Client: The target is a DUF3077 domain-containing protein from Pseudomonas: MQMFVVAPDINPEAIAIQTYETFSSVSILLLDLADSLEDTPRHLAMAIYQLSEMGLLLAEKALDSEHAVAMNG

The starting minibinder is: SLEYVAENLKAAELLIEAVVALLEGNGDRLLDRIEKAYEALLELLENAPPEELSEEEKKEQIESLRKWWEEDMKKAEEEEERKKKRKS

Co-folded model of the target and the binder:
């Protein structure tokens, strides 16, 4: 009944680039936004920033891995 | 892999939702989205391909992230208790 159609035009490298840019934007925004906040809101803004920095690291590693596969593969 | 990078994008989207909640002043939604993003990042660390993170690196990063999360939330809890005592 359901036809499985994988969209092979989904490019892991393109997704990794999108993800990297998204985390980078979040980090930049939150660093600036947290400066204007106090108490619990500032604390939570910094939490978003820290999580975004972790995500950025993982996205960077994934992008490097996808790039290496494309060159060698 | 495609699945791994898609999960990473999902984590990024959760953080965008957290930012929106922060800007809207919706504290309950903000906390919910932060927690969900944290859980997603833990899962990403666990599932990271070996060429990106070794088994030892995964364990270290997961432990570090969990420790940071507990300390961060503990500080927020202590601040709320301090305010409560001053008002009581």
């Amino acid at each position: 009944m359901q036809m499985f159609v994988v969209a092979p035009d989904i490019n892991p490298e393109a997704i990794a680039i999108q993800t990297y840019e998204t985390f980078s934007s979040v980090s930049i925004l939150l660093l600036d936004l947290a400066d204007s906040l106090e108490d619990t809101p500032r604390h939570l803004a910094m939490a978003i920033y820290q999580l975004s920095e972790m995500g950025l690291l993982l996205a960077e590693k994934a992008l490097d891995s996808e790039h290496a596969v494309a060159m060698n593969g | 892999s495609l699945e791994y990078v898609a999960e990473n994008l999902k984590a990024a989207e959760l953080l965008i939702e957290a930012v929106v909640a922060l800007l809207e002043g919706n504290g309950d939604r903000l906390l919910d989205r932060i927690e969900k993003a944290y859980e997603a990042l833990l899962e990403l660390l666990e599932n990271a391909p070996p060429e990106e993170l070794s088994e030892e690196e995964k364990k270290e990063q997961i432990e570090s992230l969990r420790k940071w999360w507990e300390e961060d939330m503990k500080k927020a809890e202590e601040e709320e208790e301090r305010k409560k005592k001053r008002k009581s």

Consultant: The structures and binding changes here are all computed, not measured.

Client: Is the first trial, A11S in binder helix 1, predicted to give a better binder?

Consultant: No, a comparable one. Alanine and serine both only graze target F23, and a new hydrogen bond from binder N8 to the backbone of target G55 brings no evident gain. The starting design stays.

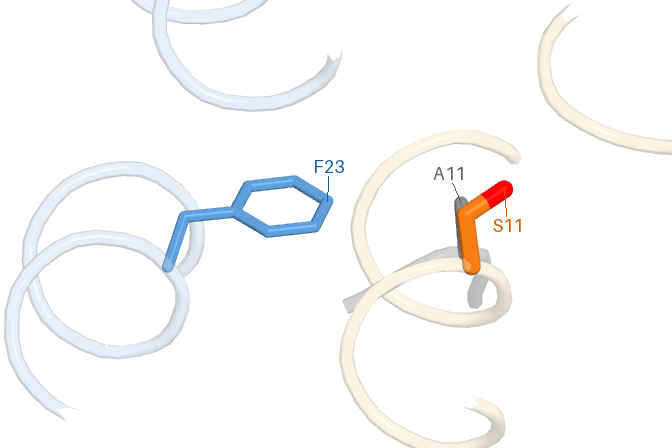
A11S beside target F23, with the old side chain gray, the new one orange and the target blue. Here and below, any dashes link polar atoms that lie close in one sampled model; the description keeps to bonds found in a majority of the models.

Client: How do L9M and A11E, both in helix 1, affect binding?

Consultant: Predicted binding is unchanged, so neither is kept. Methionine keeps leucine's contacts with target Q18 and T19 but loses I15. Glutamate settles against target F23, while binder L45 leaves target M54.

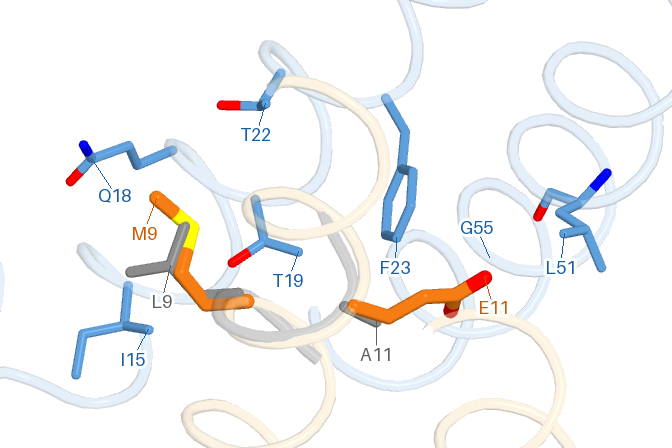
L9M and A11E with target I15, Q18, T19 and F23.

Client: Does L9K alone retain, exceed or fall short of the starting binding?

Consultant: It exceeds it in the prediction and becomes the best design so far. Lysine touches only target I15, giving up Q18 and T19. A charged tip may suit these polar surroundings, but the contacts don't explain the gain.

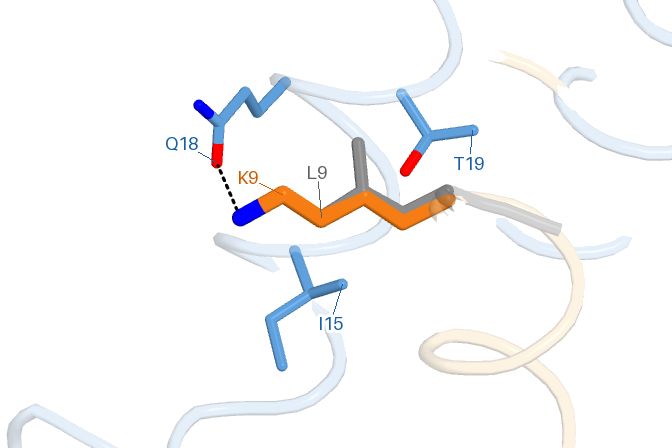
L9K with target I15, Q18 and T19.

Client: Do V5A and A12H in helix 1, with E52R in the loop, strengthen the hold?

Consultant: No, predicted binding is far weaker, and they are dropped. Histidine adds target T19 to alanine's T22 and F23, while binder I16 loses T22, possibly through crowding. Position 5 loses target E66, and arginine trades target A62 and S65 for D64. Any of these edits could be responsible.

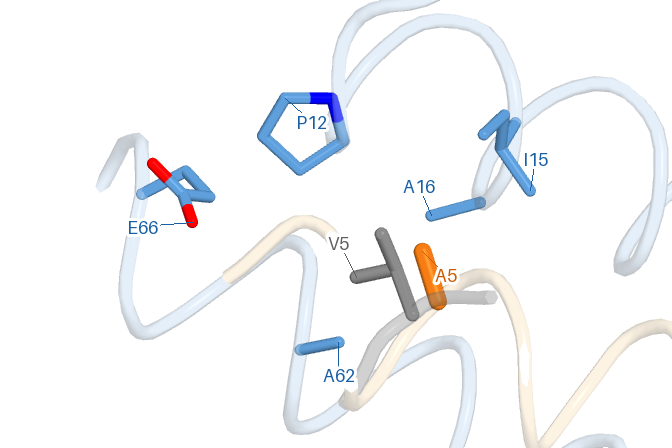
V5A with target P12, I15 and E66.

Client: Is a variant with A12V and L15R in helix 1 expected to bind better?

Consultant: No, far worse, and it is discarded. It cannot be placed reliably on the target, so its contacts are unknown. Binder L15 normally nestles among target F23, I48, L51 and S52. Burying a charge in that mostly hydrophobic patch is probably costly, though this trial doesn't separate the edits.

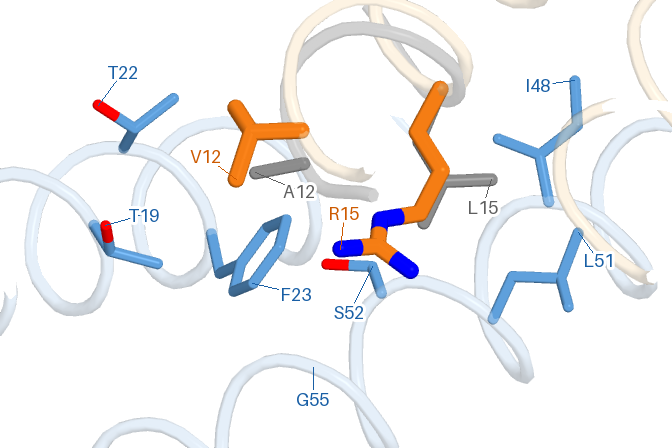
L15R and A12V with target T22, F23, I48 and L51.

Client: What is the outcome of V5F and A12E, plus D72S in helix 3?

Consultant: Modelled binding is impaired, so none is kept. Phenylalanine exchanges target I15 for A16 and A62. Glutamate hydrogen-bonds to target T19 but brings a charge beside F23, and serine loses the backbone hydrogen bond with target H43. The cost may be shared.

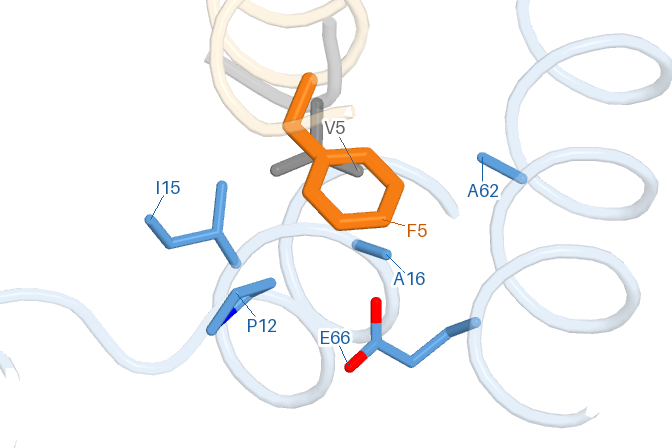
V5F with target P12, I15, A16, A62 and E66.

Client: How do L45I in helix 2, E52I and W68Q in helix 3 measure up to the best design so far?

Consultant: They retain its predicted binding and aren't adopted. Binder I45 still meets target M54 and L58, while position 52 loses target S65. Glutamine keeps target Q50 but releases A47 and L51, suggesting that the large tryptophan ring is dispensable.

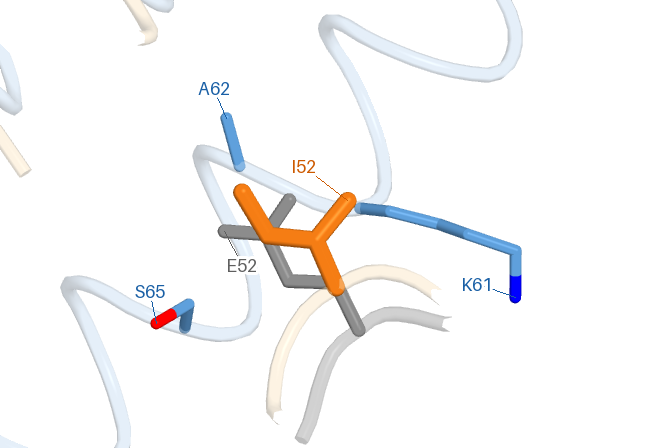
E52I with target K61, A62 and S65.

Client: Do A12V, L45I and the loop edit L53I tighten the grip?

Consultant: No, computed binding stays roughly level, so the L9K design stands. Position 45 loses target M54, and position 53 loosens against target K61. Valine meets target T22 and F23 just as alanine does, which points to L15R as the likely cause of that earlier collapse.

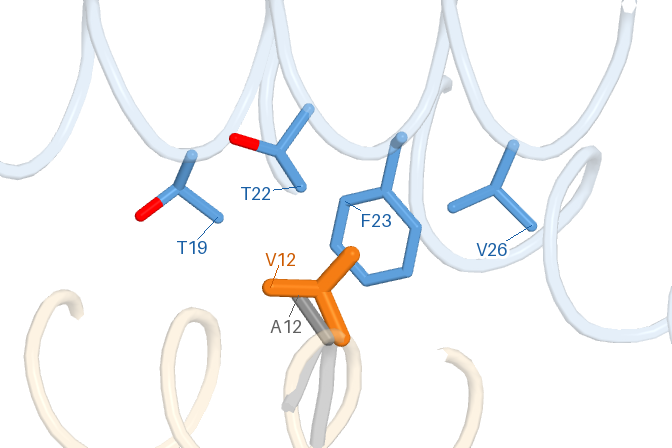
A12V with target T19, T22, F23 and V26.

Client: Do A6L and V19T in helix 1, with E51D in the loop, make a better binder?

Consultant: Yes, it is predicted better, and all three carry forward. Leucine rests firmly on target I15, which alanine only brushes. Threonine keeps target L30 but loses I48, and either acid at 51 just skims target S65. The added hydrophobic contact is a plausible contributor, but no edit is isolated.

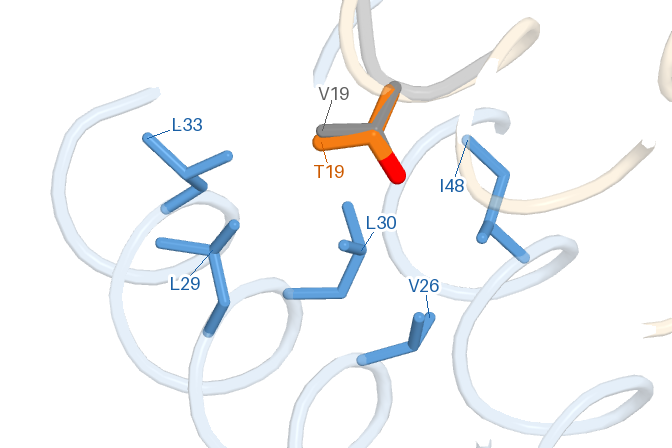
V19T with target V26, L30 and I48.

Client: How would you characterise T19F with L22A, both in helix 1?

Consultant: Binding is predicted to suffer, so both are dropped. Phenylalanine spreads across target L29, L30 and L33, but alanine gives up target A45, and binder L41 loses target M54. The ring may be too bulky, or the missing leucine may matter more.

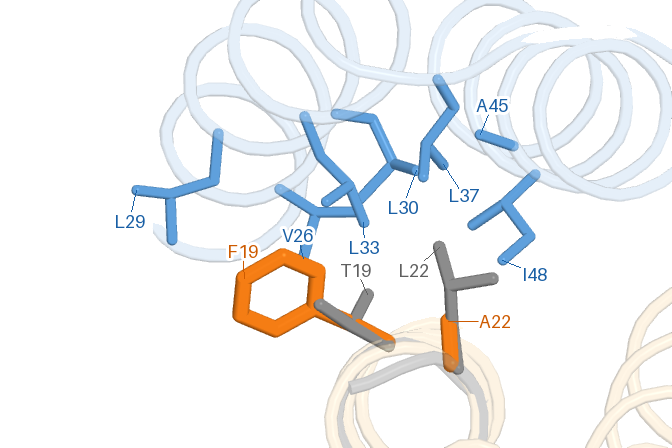
T19F and L22A with target L29, L30, L33 and A45.

Client: Where do T19I and the helix 3 edits W69M and A76D stand against the best design so far?

Consultant: They fall short of its predicted binding and are set aside. Isoleucine adds target V26, L29 and I48, while methionine, like tryptophan, hardly reaches target L51. Aspartate brings a charge near target T40, H43 and hydrophobic L44, perhaps unfavorably. Binder L6 also loses target I15.

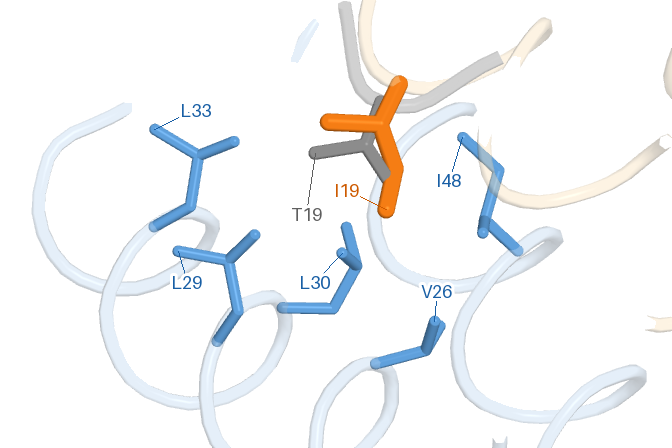
T19I with target V26, L29, L30 and I48.

Client: Does K83E in helix 3 strengthen binding?

Consultant: No, modelled binding stays about the same, and lysine remains. Neither side chain makes a lasting target contact here, which probably explains why reversing the charge matters so little.

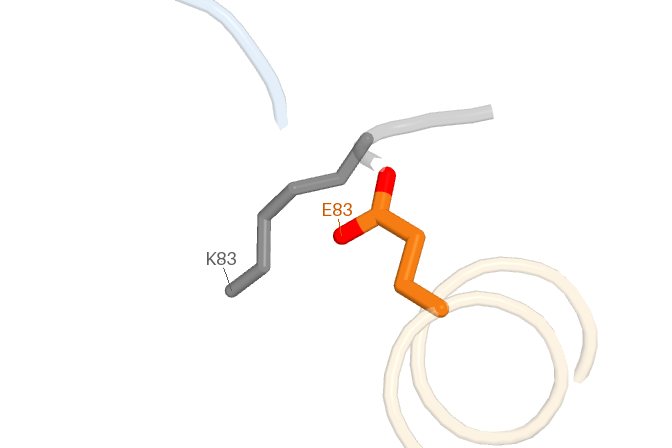
K83E, with the old binder laid onto the new pose and no target residue close enough to draw.

Client: Is K9L with E52A predicted to be the better binder?

Consultant: No, it is predicted far worse and is rejected. The edits replace the lysine against target I15 and the glutamate against target K61 and S65, perhaps removing an attraction to K61. Leucine also undoes an earlier gain, but with no trustworthy arrangement for this complex, the size of the drop is unexplained.

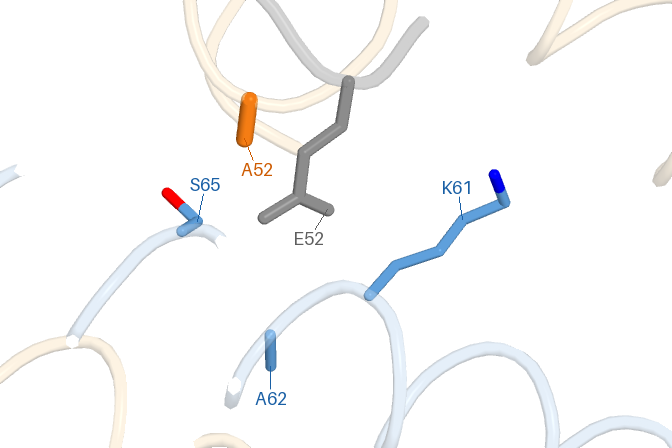
E52A with target K61, A62 and S65, the variant laid onto the earlier design's pose.

Client: What does I34D in helix 2 do to binding?

Consultant: It severely impairs predicted binding, so isoleucine stays. Isoleucine lies against target L44 and I48, whereas aspartate only skirts these, A47 and L51. It likely sacrifices hydrophobic packing and strands a charge on a surface that cannot replace its hydrogen bonds to water.

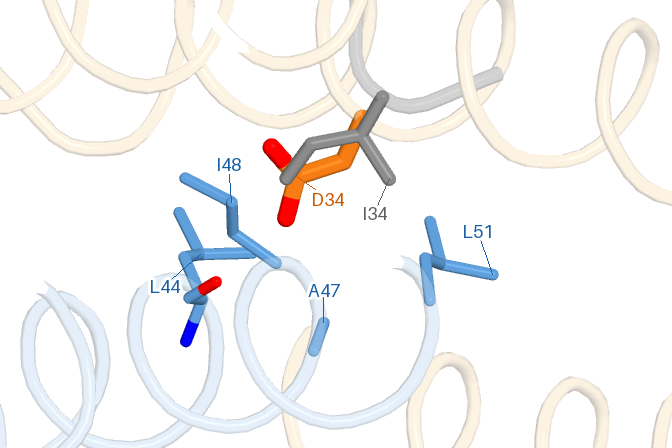
I34D with target L44, A47, I48 and L51.

Client: Do W68N and E79S, both in helix 3, match, beat or trail the best design so far?

Consultant: They beat its predicted binding, and both are kept. Asparagine retains only target Q50, while serine sits against target D39 and T40, where glutamate scarcely reaches T40. Removing an acid near D39 may relieve repulsion. Hydrogen bonds also form from binder N8 to the target G55 backbone and from binder D51 to target S65. Neither edit can take sole credit.

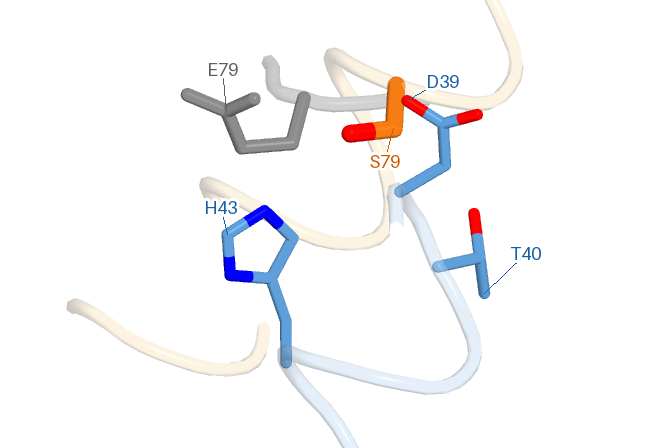
E79S with target D39, T40 and H43.

Client: Is the hold stronger with L15E, L31S and E80A, one in each helix?

Consultant: No, it is expected to weaken, and none is retained. Glutamate stays among target F23, L51 and S52 but loses I48, again suggesting that charge fits poorly there. Serine lets go of target L44, and alanine keeps only a backbone hydrogen bond with target T40, so either may also contribute.

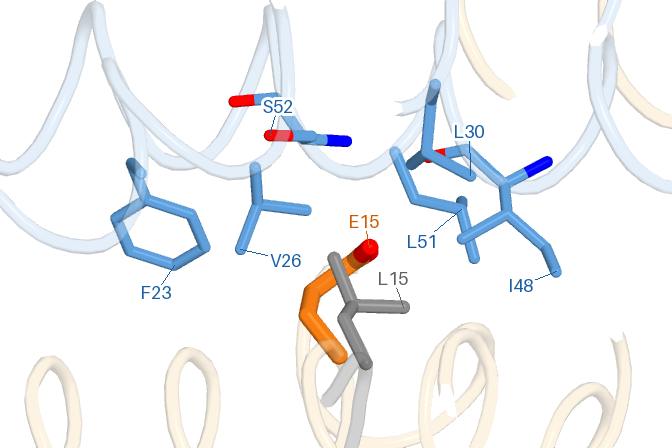
L15E with target F23, I48, L51 and S52.

Client: What comes of G27N in helix 2, with Q61N and D72N in helix 3?

Consultant: Predicted binding is unchanged, so they are left out. Position 27 stays clear of the target, and position 61 keeps target M54 but loses L57. Binder N72 still meets target M46 and A47 and adds a hydrogen bond to Q50, with no net benefit.

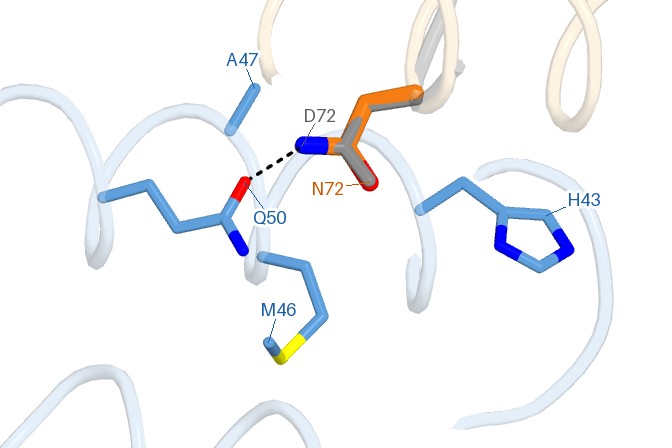
D72N with target M46, A47 and Q50.

Client: Which design is best overall?

Consultant: The one carrying A6L, L9K, V19T, E51D, W68N and E79S. It is predicted to bind far better than the start, with a confidently modelled interface: SLEYVLENKKAAELLIEATVALLEGNGDRLLDRIEKAYEALLELLENAPPDELSEEEKKEQIESLRKNWEEDMKKAEESEERKKKRKS

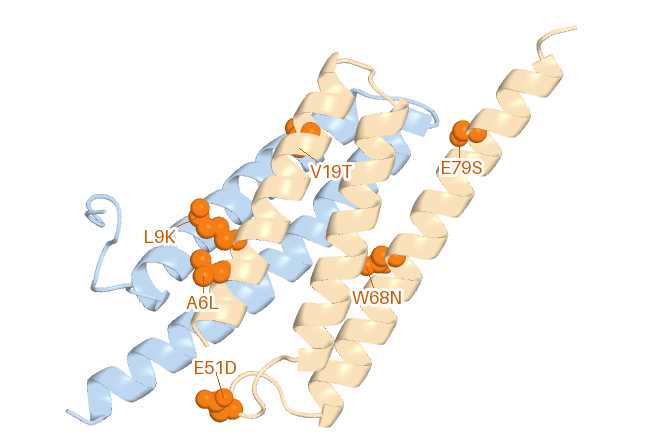
The final complex, with the target pale blue, the binder pale orange and side chains that differ from the start as orange spheres.

Client: What does this target want from a binder?

Consultant: The predictions favor a hydrophobic center, with binder L15 against target F23, I48 and L51, and binder I34 against I48. Charge at 34 is very costly on its own, and both variants with a charge at 15 fare badly, though alongside other edits. Binder leucines 22, 31 and 45 extend this surface over target A45, L44, M54 and L58.

They also favor small side chains along helix 1: alanine or valine at 12, and threonine at 19. Variants with histidine or glutamate at 12, or phenylalanine or isoleucine at 19, touch more of the target there yet fare worse.

Around the edges, lysine at 9 is the only gain shown in isolation. Leucine at 6, aspartate at 51, asparagine at 68 and serine at 79 are favored in combinations. Keep glutamate at 52 as the cautious choice, although isoleucine appears tolerated, and avoid assuming that an extra contact or hydrogen bond means stronger predicted binding.